The binder covers a mostly helical surface near the C-terminal end of a histidine kinase, where a patch of valine and leucine lies among charged and polar side chains. No experimental measurements are involved: structures and binding effects alike are computational predictions.

Target sequence: MASPSLVPEGPAIDFNHLERMTLGERGIEQEVLALFRTQLVDLLGRLEKLPREGMSLAHTLKGSARGVGAFAVGDAADQLERNLRAGVTVDADVATLRERVSDALQAIDERLRAR

Starting antibody Fv: VH: QVQLVQSGAEVKKPGASVKVSCKASGYNLYEAYVHWVRQAPGQGLEWIGEFHALVRRINYNEKFKSKATMTVDTSTNTAYMELSSLRSEDTAVYYCASDDGGNYLFAMLYWGQGTLVTVSS VL: DIQMTQSPSSLSASVGDRVTITCSASSSQGLFYWYQQKPGKAPKLLIYDASNLQSGVPSRFSGSGSGTDYTFTISSLQPEDIATYYCQQLSSYPATFGQGTKVEIK

The two are predicted to dock like this:
């Protein structure tokens, strides 16, 4: 089987997943997105400094991202976590994560600004 | 405590370029959207674009996409806007503005004092 | 681009008067803002999310509206309220401002 794709697949946020998770409640969706937005900025800003707690931060971002339907962010965070655990160079993984977070932030802000 | 301080007024000839700086203090510009807005003499406000340095996301008003280049230097907590191929109709006060880096409800909470750019023969 | 039409474009009122400015958008909006700009100064955020008063802004200022129609009110005009007021949207790119409403004292 070929290596996993290095190109993002699907939307930055799967809004169908988010709607199911939030039971179609727009107010709950807005609160979840606002919370996740805050986590994206905080966790990415801390992670790019490659701190000792980097694996824990990547793990948290992975779980939060998958919970809201930001699967590309979740996959990039997972790859970063795995490579941190393996003790290998992760500069490329951090760059990929930034790209996925950038796309997610754009999708979130477009949704929240239009509310 | 929190403030944006812009570089001083500039006088330029047509065809020249100008780079306006916007230094933030009291908060981290890297985690905020930075906006640029212009105001021609006696006219209203016109949005040029926004830039989020942490995620490297840039959104230009299409009108200014070939005129303006926005950057942020995180080591000095300073945003820049460069205007190229200046023409007399680019004469305006140019403002930087930002949210606070946390609350998505704000757009342009903090404002610089403005930089007058005058383009004349 | 979203067109933002303010009304009136200017007004003159007495101290203590109630002042109302409207902003009509060419399509339904989400987050919505009002700014005050005094002569020679940068704009200042007064109202965000259509009706939320920014910290430190006097309670005589208020905002309301949704969809395409928004209203900004000064309940009792004061001399220091001489300024131009702008509505602004960021629901769609590019962000756009209304043309401004100049408020003066009689």
């Amino acid at each position: 089987m070929a290596s996993p794709s290095l190109v993002p697949e699907g939307p930055a946020i799967d809004f169908n997943h988010l709607e199911r998770m939030t039971l179609g409640e727009r107010g709950i969706e807005q609160e979840v997105l606002a919370l996740f937005r805050t986590q994206l900025v905080d966790l990415l800003g801390r992670l790019e400094k490659l701190p000792r707690e980097g694996m824990s931060l990547a793990h948290t971002l992975k779980g939060s991202a998958r919970g809201v339907g930001a699967f590309a962010v979740g996959d990039a965070a997972d790859q970063l976590e795995r490579n941190l655990r393996a003790g290998v160079t992760v500069d490329a993984d951090v760059a990929t994560l930034r790209e996925r977070v950038s796309d997610a932030l754009q999708a979130i802000d477009e949704r929240l600004r239009a509310r | 405590q929190v403030q944006l301080v812009q570089s001083g007024a500039e006088v330029k000839k047509p065809g020249a370029s100008v780079k306006v700086s916007c230094k933030a203090s009291g908060y981290n510009l890297y985690e905020a959207y930075v906006h640029w807005v212009r105001q021609a003499p006696g006219q209203g406000l016109e949005w040029i674009g926004e830039f989020h340095a942490l995620v490297r996301r840039i959104n230009y008003n299409e009108k200014f996409k070939s005129k303006a280049t926005m950057t942020v230097d995180t080591s000095t907590n300073t945003a820049y806007m460069e205007l190229s191929s200046l023409r007399s109709e680019d004469t305006a006060v140019y403002y930087c503005a930002s949210d606070d880096g946390g609350n998505y409800l704000f757009a342009m909470l903090y404002w610089g004092q403005g930089t007058l750019v005058t383009v004349s023969s | 681009d979203i067109q933002m039409t303010q009304s009136p474009s200017s007004l003159s009122a007495s101290v203590g008067d109630r002042v109302t400015i409207t902003c009509s958008a060419s399509s339904s909006q989400g987050l919505f803002y009002w700014y005050q700009q005094k002569p020679g100064k940068a704009p200042k955020l007064l109202i965000y999310d259509a009706s939320n008063l920014q910290s430190g802004v006097p309670s005589r200022f208020s905002g309301s509206g949704s969809g395409t129609d928004y209203t900004f009110t000064i309940s009792s005009l004061q001399p220091e309220d001489i300024a131009t007021y702008y509505c602004q949207q960021l629901s769609s790119y590019p962000a756009t401002f209304g043309q401004g409403t100049k408020v003066e004292i009689k």

Heavy- and light-chain residues carry the prefixes H: and L:, and target residues have none. Numbering is sequential along each chain.

## Round 1: H:55

What does H:Val55Ile do in CDR-H2?

Prediction: The score is essentially unchanged, so the starting design remains the running best. Isoleucine still rests on Leu105, but trades valine's packing and backbone hydrogen bond with Ser102 for contact with Gln106. H:Arg57 gains a salt bridge to Glu110. The gains and losses seem to balance.

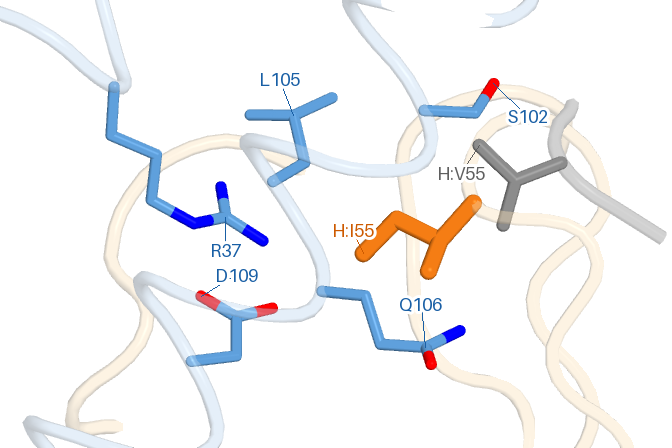
H:Val55Ile near Ser102, Leu105 and Gln106, with the old binder laid onto the new pose (old side chain gray, new orange, target blue). Each close-up shows one of several predicted models, with close polar atoms joined by dashes; some don't hold up in repeat predictions, and the text doesn't count them.

## Round 2: L:31

How does L:Leu31Tyr fare in CDR-L1?

Prediction: It is far inferior by the score and is dropped. Leucine lies against Arg113 and Arg115, with a backbone-to-backbone hydrogen bond to Arg113. The variant has no reliable pose; the larger ring may not fit here.

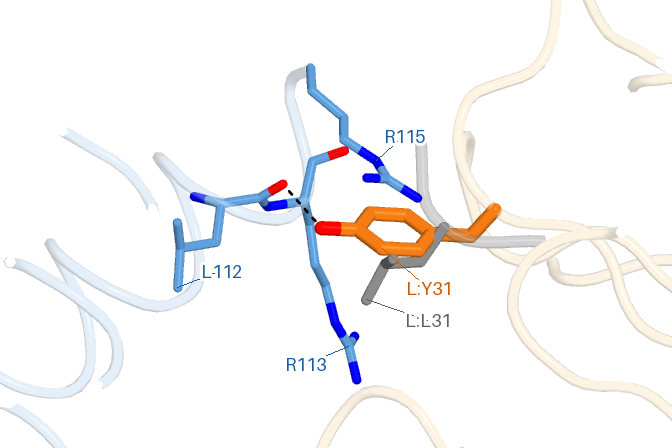
L:Leu31Tyr with Leu112, Arg113 and Arg115.

## Round 3: L:90

What follows from L:Leu90Phe in CDR-L3?

Prediction: The two designs score about equally, and leucine stays. Both side chains press against Arg113, suggesting room for a ring. New hydrogen bonds from H:Tyr104 to Arg115 and L:Tyr93 to Gln106 bring no clear advantage.

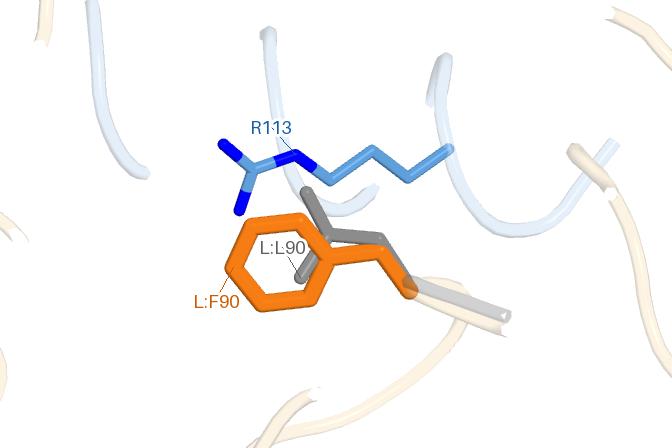
L:Leu90Phe beside Arg113.

## Round 4: H:52

What is the effect of H:His52Gln in CDR-H2?

Prediction: The substitution is predicted to impair binding severely and is discarded. Histidine sits against Leu105, whereas the glutamine variant cannot be placed with confidence. A flexible amide may be a poor stand-in for the flat ring.

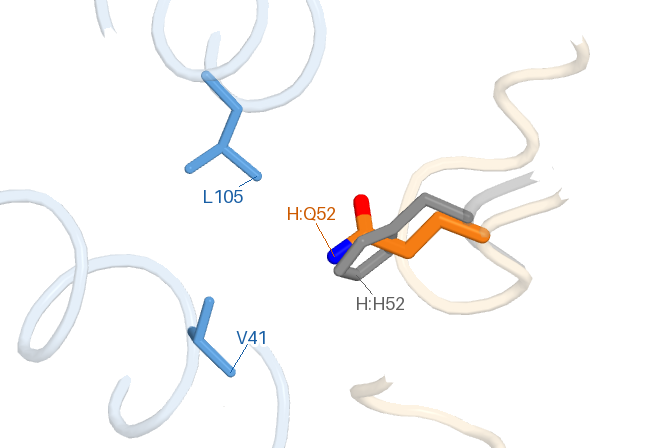
H:His52Gln with Val41 and Leu105.

## Round 5: H:54

How does H:Leu54Tyr compare in the same loop?

Prediction: The variant is greatly inferior by the score, so leucine stays. Leucine nestles against Val41, Leu44 and Gly45, a nonpolar patch that may suit its size and shape. Tyrosine yields no dependable pose to test that idea.

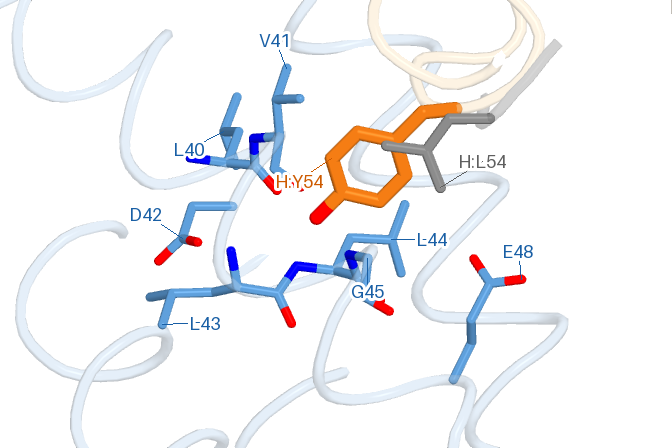
H:Leu54Tyr laid onto the earlier design's pose, near Val41, Leu44 and Gly45.

## Round 6: H:54 and H:57

What happens with H:Leu54Pro and H:Arg57Lys together?

Prediction: The pair is expected to impair binding sharply, and neither is kept. Besides replacing the leucine on the nonpolar patch, it removes an arginine that hydrogen-bonds to Ser102, forms a salt bridge with Asp103 and leans on Gln106. Proline restricts the backbone and lysine offers fewer hydrogen-bond donors, but no trustworthy pose emerges and neither substitution can be singled out.

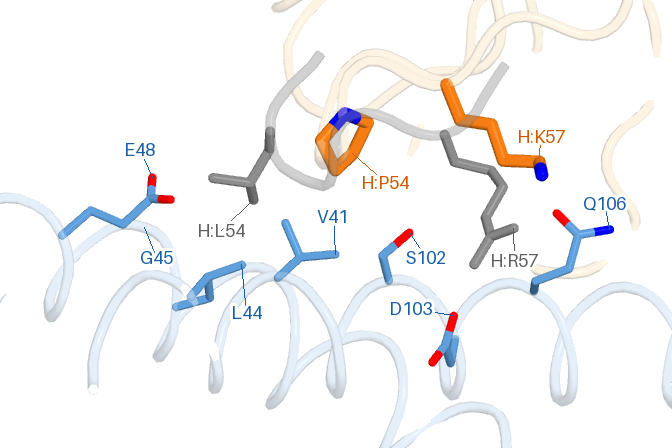
H:Leu54Pro and H:Arg57Lys with Val41, Leu44, Gly45, Ser102, Asp103 and Gln106.

## Round 7: L:90

Where does L:Leu90Tyr leave the design?

Prediction: It is superior by the score and becomes the running best. Tyrosine keeps the packing against Arg113 and adds a hydrogen bond to it. L:Tyr93 gains a hydrogen bond to Gln106, while H:Glu50 loses its salt bridge to Arg113. Since phenylalanine makes little difference, the hydroxyl plausibly supplies the benefit.

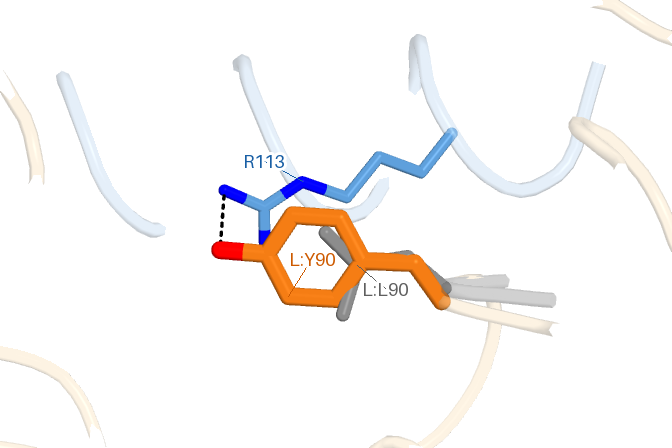
L:Leu90Tyr beside Arg113.

## Round 8: L:29

What does L:Gln29Glu do in CDR-L1?

Prediction: It is predicted to improve binding and joins the running best. Neither residue touches the target consistently, so direct contacts do not explain the gain. The pose shifts: H:Leu54 leaves Leu44 for Leu105 and a backbone hydrogen bond to Ser102, and H:Tyr33 settles against Asp109. H:Tyr30 loses its hydrogen bond to Glu48, and H:His52 leaves Leu105.

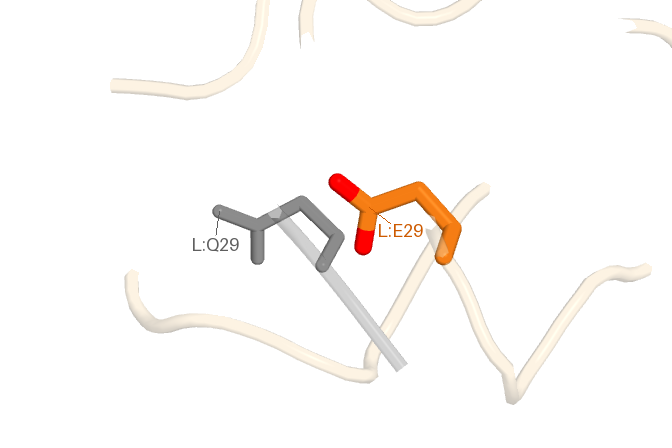
L:Gln29Glu, with no target residue close enough to draw.

## Round 9: L:90 and L:94

How do L:Tyr90Leu and L:Pro94Ser fare together in CDR-L3?

Prediction: By the score the pair is superior, and both pass into the running best. Leucine packs against Arg113 as tyrosine does, while serine grazes it where proline has no steady contact. The H:Glu50 salt bridge to Arg113 returns, and L:Ser92 hydrogen-bonds to the Glu110 backbone.

In exchange, L:Tyr93 leaves Arg113, and H:Arg57 gives up its bonds to Glu110 and the Gln106 backbone, approaching the like-charged Arg113. Serine may let the loop settle differently, but the credit belongs to the pair.

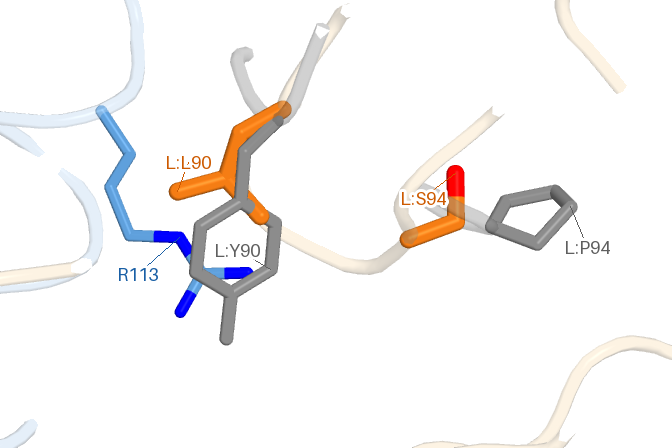
L:Tyr90Leu and L:Pro94Ser around Arg113.

## Round 10: H:33 and H:56

What comes of H:Tyr33Phe in CDR-H1 with H:Arg56His in CDR-H2?

Prediction: Modelled binding is heavily impaired, and both are set aside. Phenylalanine still touches Asp109 but lacks tyrosine's hydrogen bond to it. Arginine packs against Ser102, hydrogen-bonds to the Glu99 backbone and forms a salt bridge with Asp103; the shorter histidine only brushes Ser102 and Gln106. L:Tyr93 also loses its packing against Glu110. Either substitution, or both, could be responsible.

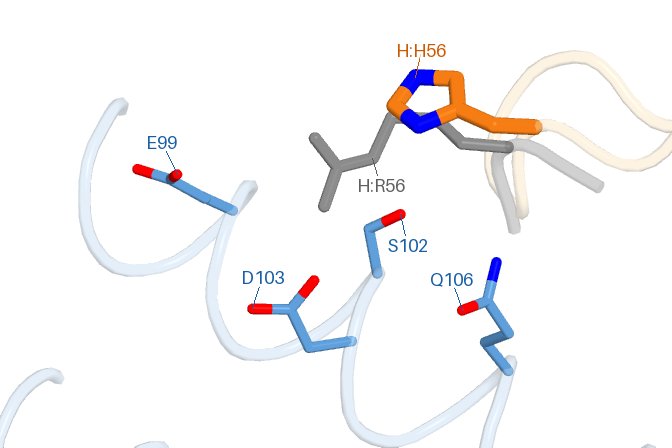
H:Arg56His with Glu99, Ser102, Asp103 and Gln106.

## Round 11: H:106

What is the effect of H:Phe106His in CDR-H3?

Prediction: It is inferior by the score, so phenylalanine stays. That ring lies across Asp109, Leu112 and Arg113, while the smaller, more polar histidine holds no steady contact. H:Leu105 also leaves Arg37. New contacts from H:Tyr33 and L:Gly30 to Arg113, and from H:Tyr104 to Leu112, apparently do not compensate.

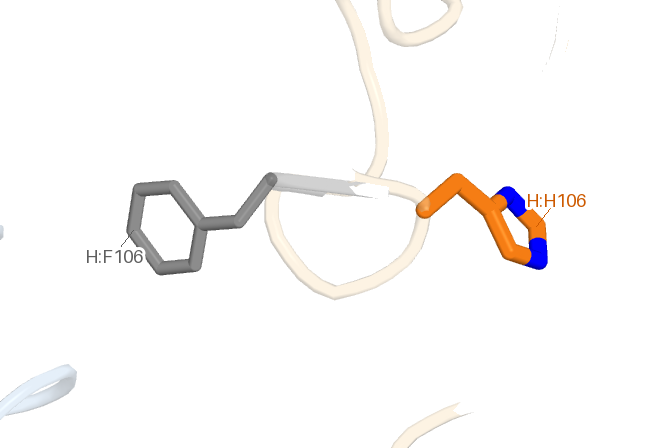
H:Phe106His, with the old binder laid onto the new pose and no target residue close enough to draw.

## Round 12: L:31

How does L:Leu31Glu compare?

Prediction: This substitution is predicted to impair binding and is not kept. Glutamate retains leucine's contact with Arg115 but loses Arg113 and forms no salt bridge, while H:Leu105 comes away from Arg37. Together with the tyrosine result, this suggests a preference for a medium-sized nonpolar side chain.

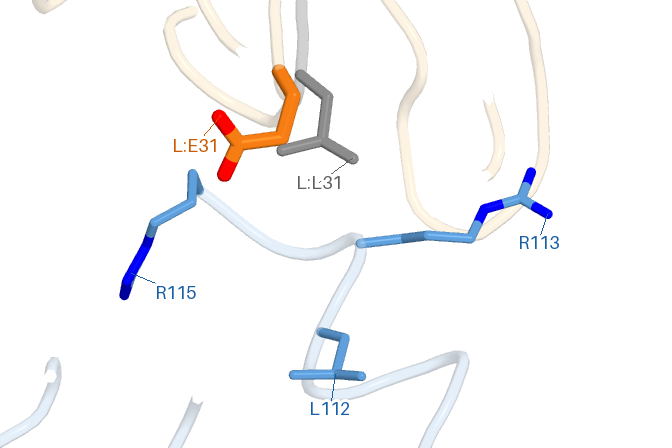
L:Leu31Glu with Leu112, Arg113 and Arg115.

## Round 13: L:90

What follows from L:Leu90Glu?

Prediction: The running best is superior by the score and stays. Glutamate keeps the packing against Arg113 and adds a salt bridge, but L:Ser91 loses its backbone hydrogen bond to Arg113 and L:Tyr93 its packing against Glu110. With H:Glu50 already paired to Arg113, another acid may not repay the cost of shedding its water.

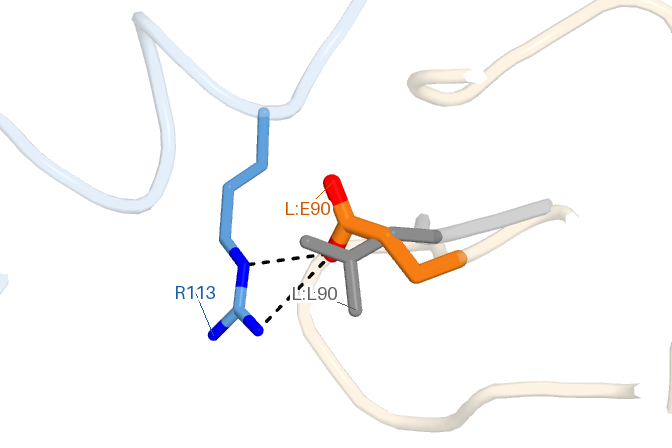
L:Leu90Glu beside Arg113.

## Round 14: H:103 and L:29

What happens with H:Asn103Ser in CDR-H3 and L:Glu29Val?

Prediction: The score hardly moves, and neither is adopted. Neither residue at H:103 contacts the target consistently. L:Glu29, which by now rests on Ala114, gives way to a valine that skims Arg115, and L:Leu31 loses its packing against both arginines. The contacts do not explain why this costs so little.

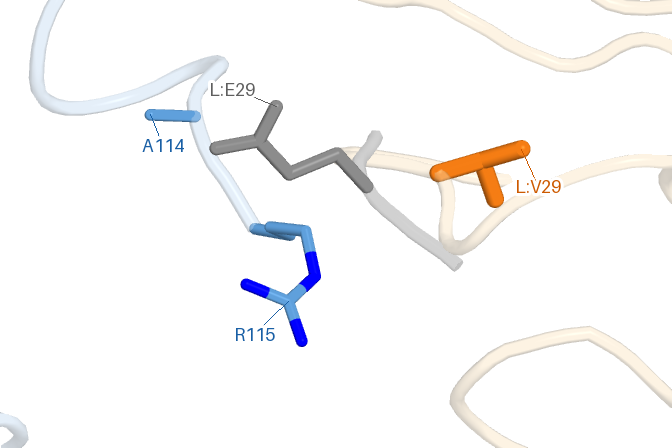
L:Glu29Val with Ala114 and Arg115.

## The resulting design

The best design overall comes from round 9 and differs from the start by L:Gln29Glu and L:Pro94Ser. It is far superior to the start by the score, and its interface is predicted with confidence.

Final sequence: VH: QVQLVQSGAEVKKPGASVKVSCKASGYNLYEAYVHWVRQAPGQGLEWIGEFHALVRRINYNEKFKSKATMTVDTSTNTAYMELSSLRSEDTAVYYCASDDGGNYLFAMLYWGQGTLVTVSS VL: DIQMTQSPSSLSASVGDRVTITCSASSSEGLFYWYQQKPGKAPKLLIYDASNLQSGVPSRFSGSGSGTDYTFTISSLQPEDIATYYCQQLSSYSATFGQGTKVEIK

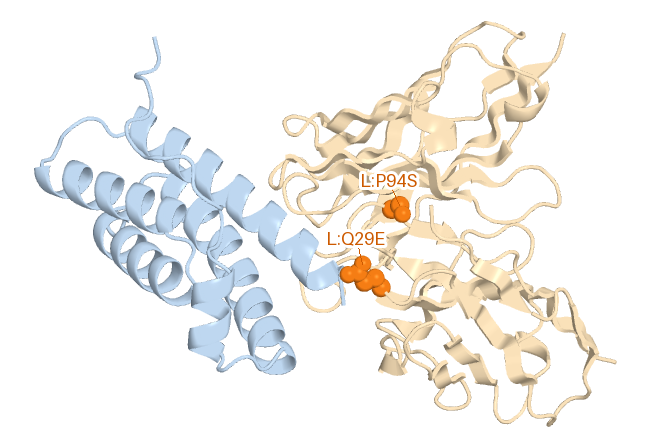
The whole final complex, with the target pale blue, the binder pale orange and side chains that differ from the start as orange spheres.

## What the target wants

The predictions favor surrounding Arg113 with nonpolar packing from L:Leu31, L:Leu90 and H:Phe106, plus a salt bridge from H:Glu50. L:Asp49 pairs with Arg115, and L:Ser92 and L:Tyr93 hydrogen-bond to Glu110. L:90 also accepts aromatic rings, with tyrosine favored before the later substitutions.

Along the helices, they favor leucine at H:54 against Val41 and Leu105, valine or isoleucine at H:55, and histidine at H:52. Tested only jointly, the H:Tyr33 hydroxyl at Asp109 and the long, positive H:Arg56 at Asp103 look worth keeping. Glutamate at L:29 and serine at L:94 belong to the favored design despite little direct contact.

The predictions discourage tyrosine at L:31 or H:54, glutamine at H:52, histidine at H:106, and H:Pro54 combined with H:Lys57. They also disfavor glutamate at L:31 or L:90: a nearby arginine does not by itself make an acid a good choice.